The target is a tyrosine specific protein phosphatases domain-containing protein from Myxococcia, and the binder is a minibinder of 79 residues.

Target sequence: MPLPIDEVYPGLWLGPCPSTPEFIRKLHVNYGVKRLVSVQTDADLTQLSLGWETLWMGLMSNAISPKRVPIVDFDDDALRVGLDSAVAAVDSAMSLPRVTYLHCTAGVNRSPSVAIGWLMAHKGLSLDEAWKQVTTRRESQPNRRALERWWQGRAGD

Starting binder sequence: MEEEIRKAAKEYEDYLDEAEEDGEDPEETIKEVREAFEDFLEDMDEEDKIYFIQAFLEFMSPDGKLRKVFEELLDELEQ

In silico complex, binder last:
């Protein structure tokens, strides 16, 4: 059974929280994932009847190295402010030829937004180009407003 | 818990061996593992941190690439 995840850039997969041991095992065995970036908060995990401890141990027991950059869901300012750190975490994970899994709870808003931001900051795509690349490969609703505001703030370089 | 720890030790040793065979510098992966442990342990009291790290050390190969990470973490706590 394939996981509900999509490769939006070579070696970068997006999807939901890997909330079961079977999901995590498949990330390792079937997709070769070695790195994970999570933007879930503790509140997100609690709503899934999970704790970070359980998820962390499952990931580590499959040699998937997690990095957590919590971003509050449904909060435009939290996403705008958190994009620098989340994009940096993705870029660090992608620095080696290893597969990275980037996720939030459903893989619809926060993690696709981070992927778009990473493509803009590190692969030279415009917002429209990065948006098209991510949304044509994964049905998602990234936060365009947060991305625009975030990118405008960086353009003050 | 013990079975999960044993599995983690084995899988990371295998991963680091593969990375070395591919010519990759394992230091980045080791750094990521260390950071993941530091983040996870942050809210535990000192006695629980020490117990958890010692449990990992019991299942690591004597010559495993990650053993030094856990030895260093333990040394920092016992100072």
């Amino acid at each position: 059974m394939p996981l509900p995840i999509d490769e939006v850039y070579p070696g970068l997969w997006l999807g939901p929280c890997p909330s079961t041991p079977e999901f995590i095992r498949k990330l390792h065995v079937n997709y070769g994932v070695k790195r994970l970036v999570s933007v879930q908060t503790d509140a997100d995990l609690t709503q899934l009847s999970l704790g970070w401890e359980t998820l962390w141990m499952g990931l580590m027991s499959n040699a998937i190295s997690p990095k957590r950059v919590p971003i509050v869901d449904f909060d435009d300012d939290a996403l705008r402010v958190g994009l620098d750190s989340a994009v940096a975490a993705v870029d660090s994970a992608m620095s080696l030829p290893r597969v990275t899994y980037l996720h939030c709870t459903a893989g619809v808003n926060r993690s696709p937004s981070v992927a778009i931001g990473w493509l803009m900051a590190h692969k030279g795509l415009s917002l429209d180009e990065a948006w098209k690349q991510v949304t044509t490969r994964r049905e998602s609703q990234p936060n365009r407003r947060a991305l625009e505001r975030w990118w405008q703030g960086r353009a003050g370089d | 818990m013990e079975e999960e720890i044993r599995k983690a030790a084995k899988e990371y040793e295998d991963y680091l061996d593969e990375a070395e065979e591919d010519g990759e510098d394992p230091e980045e992966t080791i750094k990521e593992v260390r950071e993941a442990f530091e983040d996870f342990l942050e809210d535990m009291d000192e006695e629980d941190k020490i117990y958890f790290i010692q449990a990992f050390l019991e299942f690591m190969s004597p010559d495993g690439k990650l053993r030094k990470v856990f030895e260093e973490l333990l040394d920092e706590l016992e100072q």

The structures described here are computed models, and whether each change strengthens, weakens or preserves binding was likewise judged by computation, not measured.

## Round 1: F52I

The first substitution replaces the binder's F52, on helix 3, with isoleucine. It is expected to hurt binding, so the working design keeps F52. In that design, the F52 ring rests against W56 and M57, two large nonpolar residues on a target helix. Isoleucine is also nonpolar, but it is smaller and has no aromatic ring, so it probably covers these neighbors less well. The variant's own contacts cannot be read with confidence.

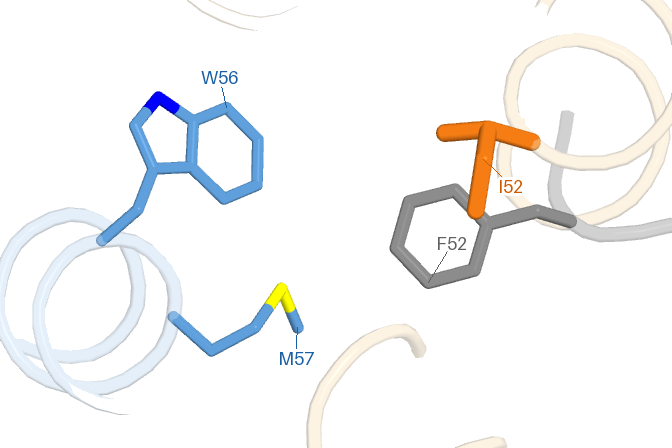
Close-up of F52I, with the old side chain in gray, the new one in orange and the target's W56 and M57 in blue. Dashes in these pictures mark polar contacts in a single prediction; the text goes by what most predictions agree on, which may be fewer bonds.

## Round 2: F40R

This round turns to helix 2 of the binder, where F40 becomes arginine. The substitution is expected to reduce affinity greatly, and F40 stays. The phenylalanine lies against the target's E53 and W56. Arginine could in principle pair with the acidic E53, but it also brings a charge to a spot where a nonpolar ring had covered W56, and that cost may dominate. No reliable placement of R40 is available to test the idea.

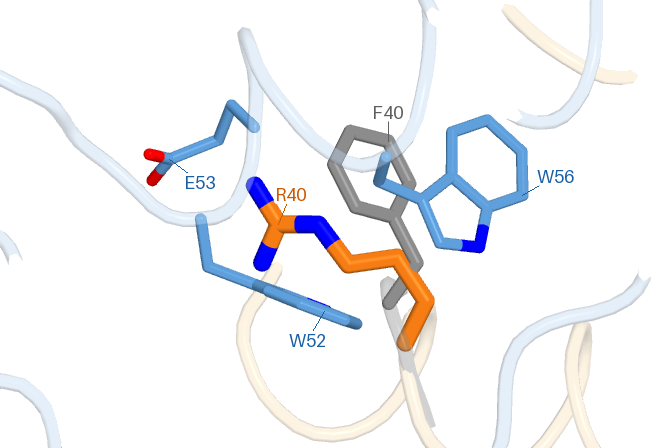
Close-up of F40R, laid onto the earlier design's pose, with the target's W52, E53 and W56.

## Round 3: F40L + F56Y

Two substitutions arrive together: F40L on helix 2 and F56Y on helix 3. The pair is expected to hurt binding badly, and neither is carried forward. In the working design, F40 covers the target's E53 and W56, while F56 sits against M57. Leucine is nonpolar but has less reach than phenylalanine; tyrosine keeps the ring but adds a polar hydroxyl. Either change could be responsible, and this round alone cannot separate them.

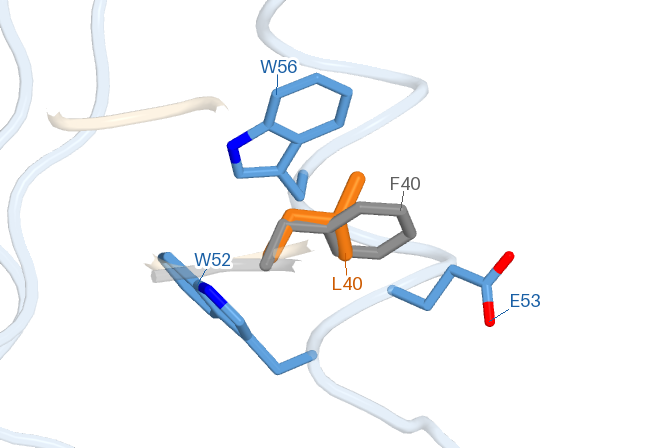
Close-up of F40L, with the target's W52, E53 and W56.

## Round 4: A8N

On helix 1, the small A8 is replaced by asparagine. This is expected to reduce affinity by a wide margin, so alanine remains in the working design. A8 touches the target's S61, near the end of a target helix. Asparagine is polar and could suit a serine on chemical grounds, but it is also bulkier, and the likeliest problem is a lack of room. The model does not fix where N8 would sit.

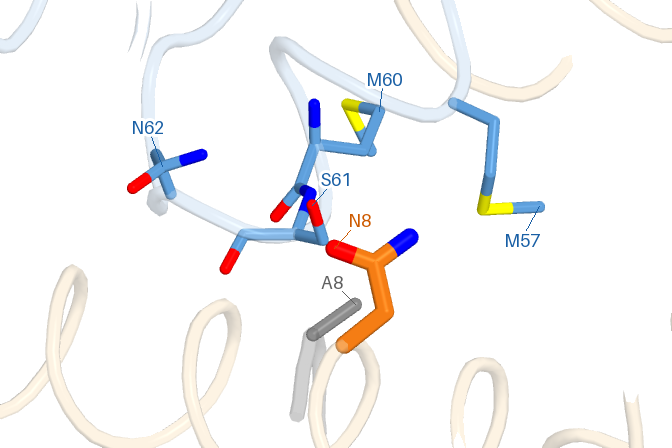
Close-up of A8N, laid onto the earlier design's pose, with the target's M57, M60, S61 and N62.

## Round 5: E32R

The substitution here reverses a charge: E32, on the binder's helix 2, becomes arginine. It is expected to hurt binding severely, and E32 is retained. The glutamate forms a salt bridge with R35, on a target strand. Arginine would replace that attraction with two positive charges facing each other, a plausible reason for the drop even though the variant's contacts are not resolved.

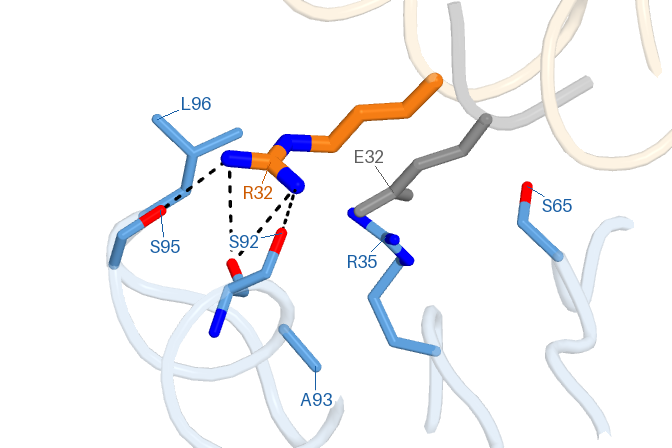
Close-up of E32R, with the target's R35, S65, S92, A93, S95 and L96.

## Round 6: K7V + Y12F

Both substitutions fall on helix 1: K7V and Y12F. Together they are expected to reduce affinity strongly, and the working design is unchanged. K7 lies against the target's S61. Y12 touches M60 and A63, and its side chain hydrogen-bonds to S65 and to the backbone of I64 and S65. Phenylalanine cannot make those hydrogen bonds, and valine lacks lysine's charge and length. With no dependable view of the new contacts, the cause stays open.

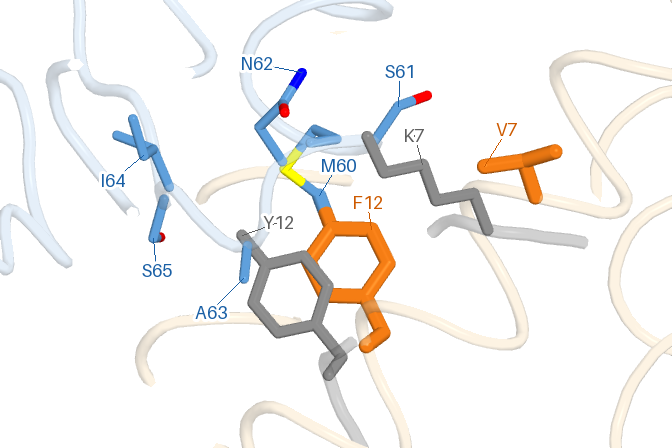
Close-up of K7V and Y12F, with the target's M60, S61, N62, A63, I64 and S65.

## Round 7: E11I + E24K

This round pairs E11I, on helix 1, with E24K, in the loop before helix 2. The combination is expected to hurt binding badly, and both glutamates stay. E11 hydrogen-bonds to the target's H28 and touches S61; E24 lies by P97 and forms a salt bridge with R98. Lysine at 24 would set like charges against each other, which may well contribute. The share due to isoleucine at 11 cannot be isolated.

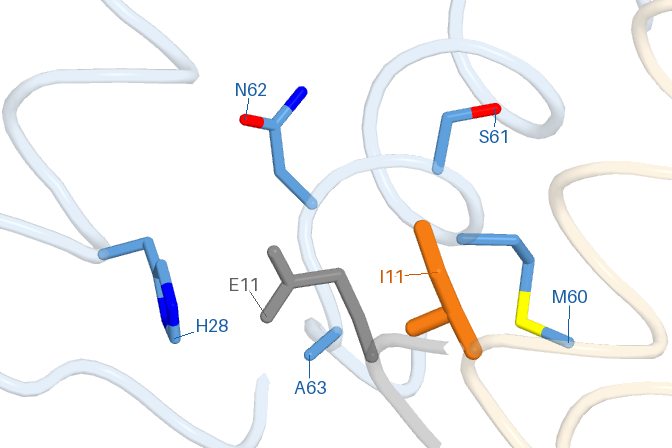
Close-up of E11I, with the target's H28, M60, S61, N62 and A63.

## Round 8: F56Y

Now F56Y, on helix 3, is tried alone. It is expected to reduce affinity greatly, so the phenylalanine stays. This shows that the tyrosine is predicted to be harmful without F40L beside it. F56 rests on the target's M57, a nonpolar partner. The only chemical difference is the added hydroxyl, which is probably unwelcome in such greasy surroundings, though no trustworthy contacts are available for Y56.

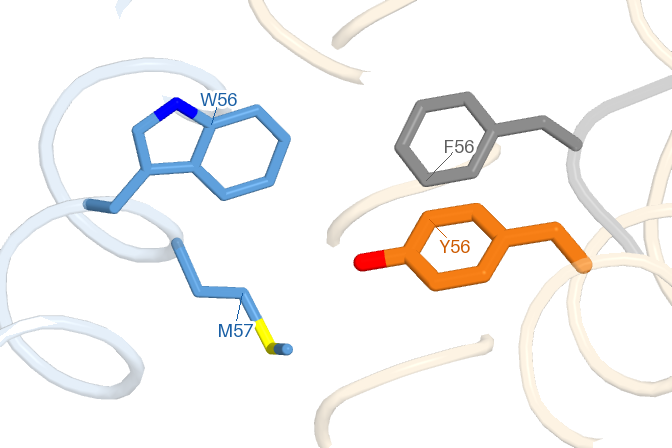
Close-up of F56Y, with the target's W56 and M57.

## Round 9: E35A + A36D

Two neighbors on helix 2 change at once, as E35A and A36D. The result is expected to hurt binding severely, and neither substitution is kept. E35 makes only a glancing contact with the target's K67, whereas the backbone of A36 hydrogen-bonds to W56. Aspartate is larger than alanine and carries a charge, so it may disturb this close approach. That is only a suspicion, because the two changes were made together and the new interface is unclear.

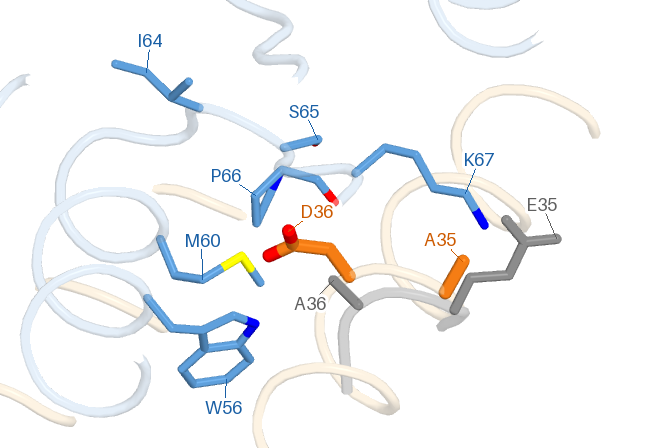
Close-up of E35A and A36D, laid onto the earlier design's pose, with the target's W56, M60, I64, S65, P66 and K67.

## Round 10: A8V + E35M

A8V on helix 1 is joined with E35M on helix 2. The pair is expected to reduce affinity by a large amount, and A8 and E35 are both retained. A8 sits against the target's S61, and E35 only grazes K67. Valine is nonpolar, unlike the asparagine of round 4, but it too is bigger than alanine. Crowding at position 8 would fit both results, although E35M may also play a part here.

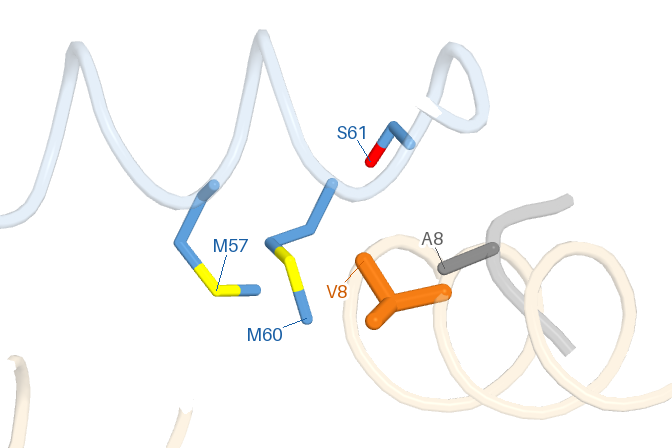
Close-up of A8V, with the target's M57, M60 and S61.

## Round 11: F40L

F40L, on helix 2, returns without a partner. It is expected to hurt binding badly, and F40 stays in the working design. Both halves of round 3 are therefore predicted to be harmful on their own. The phenylalanine covers the target's E53 and W56. Leucine shares its nonpolar character, so the shortfall more likely lies in size and reach, but the variant's contacts are too uncertain to confirm this.

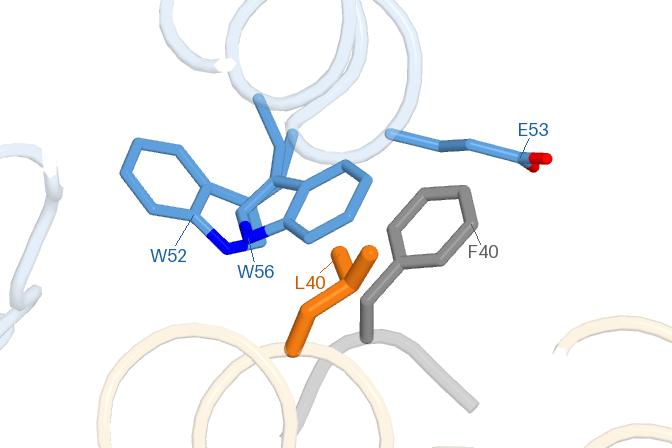
Close-up of F40L on its own, with the target's W52, E53 and W56.

## Round 12: Y12M + A36S

The substitutions are Y12M on helix 1 and A36S on helix 2. Together they are expected to enhance affinity greatly, and both enter the working design. M12 keeps contact with the target's M60 but gives up A63 and the tyrosine's hydrogen bonds to I64 and S65. S36 keeps its backbone hydrogen bond to W56, while its side chain adds hydrogen bonds to W56 and to the backbone of P66. Serine's small polar group may therefore offset what is lost at 12, though the pair was not split. Elsewhere, D39 gains a hydrogen bond to W52 and F40 reaches M57, while F52 leaves M57.

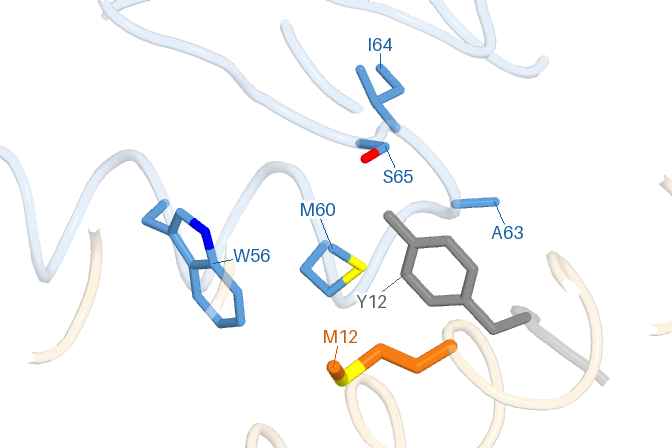
Close-up of Y12M, with the target's W56, M60, A63, I64 and S65.

## Round 13: Y15F + F40M

Y15F on helix 1 is combined with F40M on helix 2. The pair is expected to help, and both substitutions join the working design. Y15 had hydrogen-bonded to the target's R35 and R98 and touched S65. F15 loses those hydrogen bonds but lies against K34, R35, M60, A63, I64 and S65. M40 still covers E53 and W56, though not M57, which I5 and F52 now contact. The broader nonpolar contact at 15 may explain the gain, but the two changes are not separated.

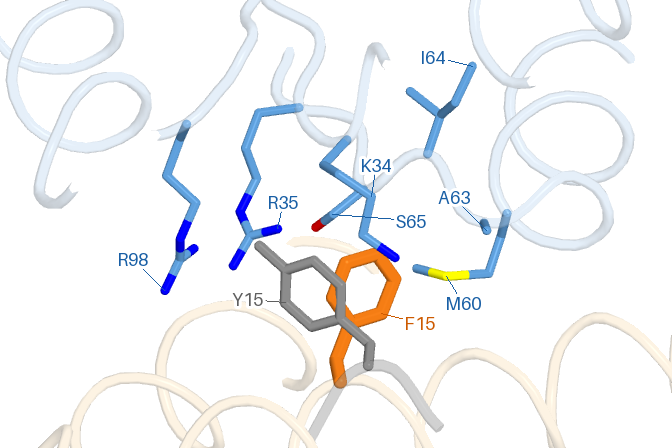
Close-up of Y15F, with the target's K34, R35, M60, A63, I64, S65 and R98.

## Round 14: E32V + F56D

E32V on helix 2 comes with F56D on helix 3. The pair is expected to hurt binding severely, so both are dropped. E32 had a salt bridge with the target's R35 and a hydrogen bond to S65; V32 merely touches R35. F56 had covered W56 and M57, and D56 holds no lasting contact with the target. Losing a charge pair and a nonpolar ring together plausibly accounts for the drop, in unknown proportions. On helix 1, E4, K7 and A8 also lose contacts.

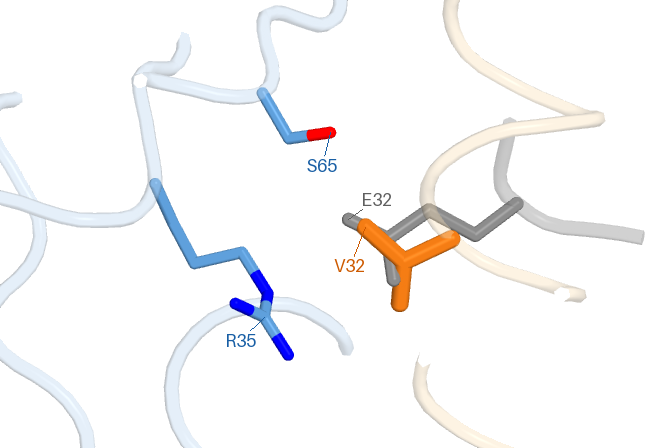
Close-up of E32V, with the target's R35 and S65.

## Round 15: A8N

A8N is tested again, now in the improved working design. It is once more expected to reduce affinity strongly, and alanine stays. A8 now touches the target's M60 as well as S61. The same explanation holds as before: asparagine is larger and more polar than this tight, partly nonpolar spot seems to accept. Its position in the model remains unsettled.

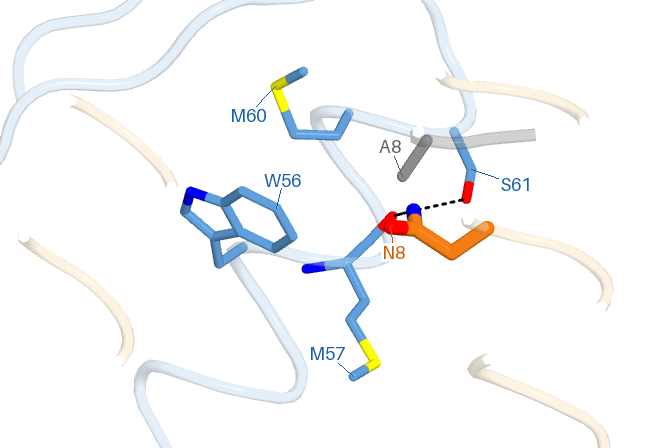
Close-up of A8N in the later design, with the target's W56, M57, M60 and S61.

## Round 16: K7L + F37W

This round joins K7L on helix 1 with F37W on helix 2. The combination is expected to hurt binding badly, and neither is carried forward. K7 sits against the target's S61, and F37 against W56. Tryptophan is aromatic like phenylalanine but larger, so it may not fit the same space. Leucine removes lysine's charge. Nothing in the uncertain model shows which change matters more.

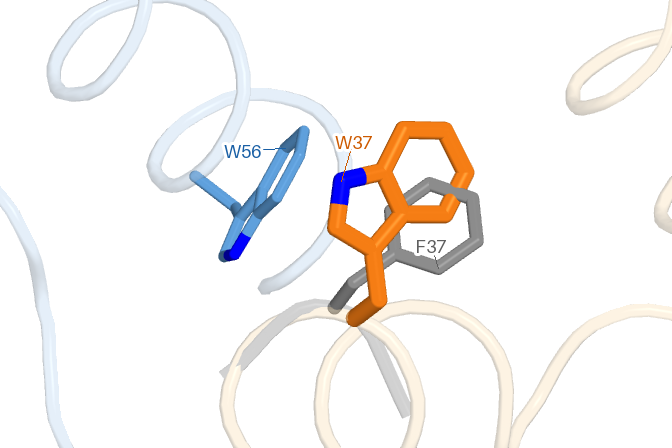
Close-up of F37W, with the target's W56.

## Round 17: D43R + F52R

Two arginines are introduced: D43R, in the loop after helix 2, and F52R, on helix 3. The pair is expected to leave affinity about the same, and it is not adopted. D43 sits near the target's D42, an unfavorable match of like charges. R43 instead forms a salt bridge with D42, though it also comes near the positive R68. R52 gives up F52's contact with M57 but gains a salt bridge with E53. New charge pairs and lost nonpolar contact may roughly cancel.

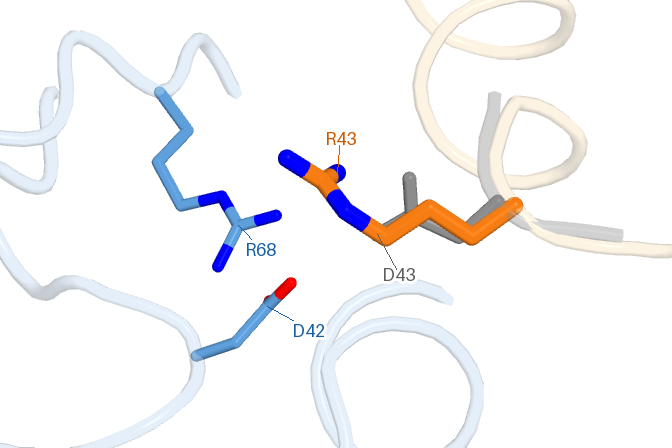
Close-up of D43R, with the target's D42 and R68.

## Round 18: E11G

On helix 1, E11 becomes glycine. The substitution is expected to help, and it is carried forward. In the working design E11 no longer hydrogen-bonds to H28; it lies against the target's M60, S61 and A63. G11 only skims them. Meanwhile, the backbone of A8 gains a hydrogen bond to S61, the backbone of F15 gains one to K34, and A8 touches M57. I5 and K7 each lose a contact. Removing the side chain may let the helix settle closer, which would outweigh the contact given up.

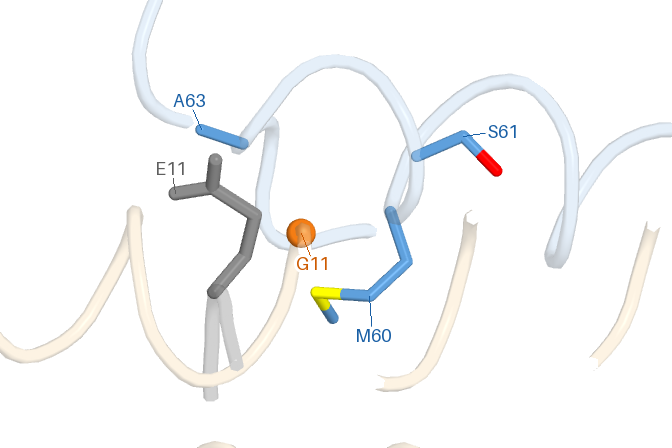
Close-up of E11G, with the target's M60, S61 and A63.

## The final design

The best design overall is the one from round 18. It carries Y12M, A36S, Y15F, F40M and E11G, and is predicted to bind far better than the start.

Final binder sequence: MEEEIRKAAKGMEDFLDEAEEDGEDPEETIKEVRESFEDMLEDMDEEDKIYFIQAFLEFMSPDGKLRKVFEELLDELEQ

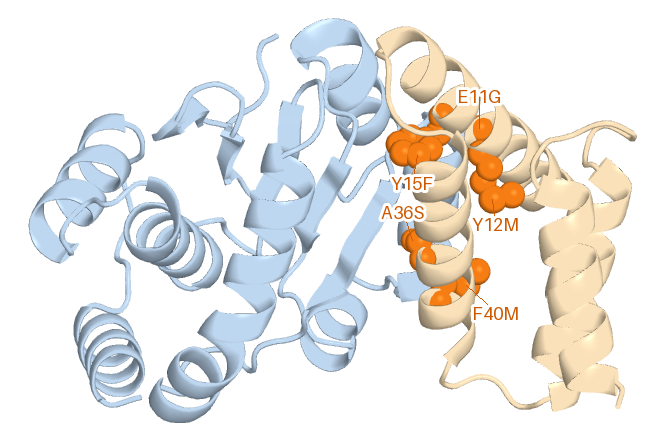
The whole final complex, with the target in pale blue, the binder in pale orange and the side chains that differ from the start as orange spheres.

## What this target wants from a binder

The predictions favor nonpolar side chains over the target's W56 and M57. F37, M40, F52 and F56 supply them in the final design. Position 56 looks strict, since even an added hydroxyl is expected to hurt. Position 40 appears to need reach: leucine and arginine are disfavored, while methionine is accepted alongside Y15F. Position 52 prefers phenylalanine to isoleucine, yet tolerates arginine when D43R comes with it.

Around the target's K34, R35 and R98, they favor acidic residues, here E18, D22, E24 and E32. Reversing the charge at 32 is expected to be costly; the evidence at 24 comes only from a pair.

Where helix 1 runs close to M60 and S61, small is best: alanine at 8 and glycine at 11. Methionine at 12 and phenylalanine at 15 also suit this face, and serine at 36 can hydrogen-bond to W56 and P66, but these three came in pairs, so their separate worth is unproven. Positions 7 and 35 remain undecided for the same reason.

The things to avoid are bulk at position 8, positive charge facing R35, and polar groups where F56 meets the target's nonpolar helix.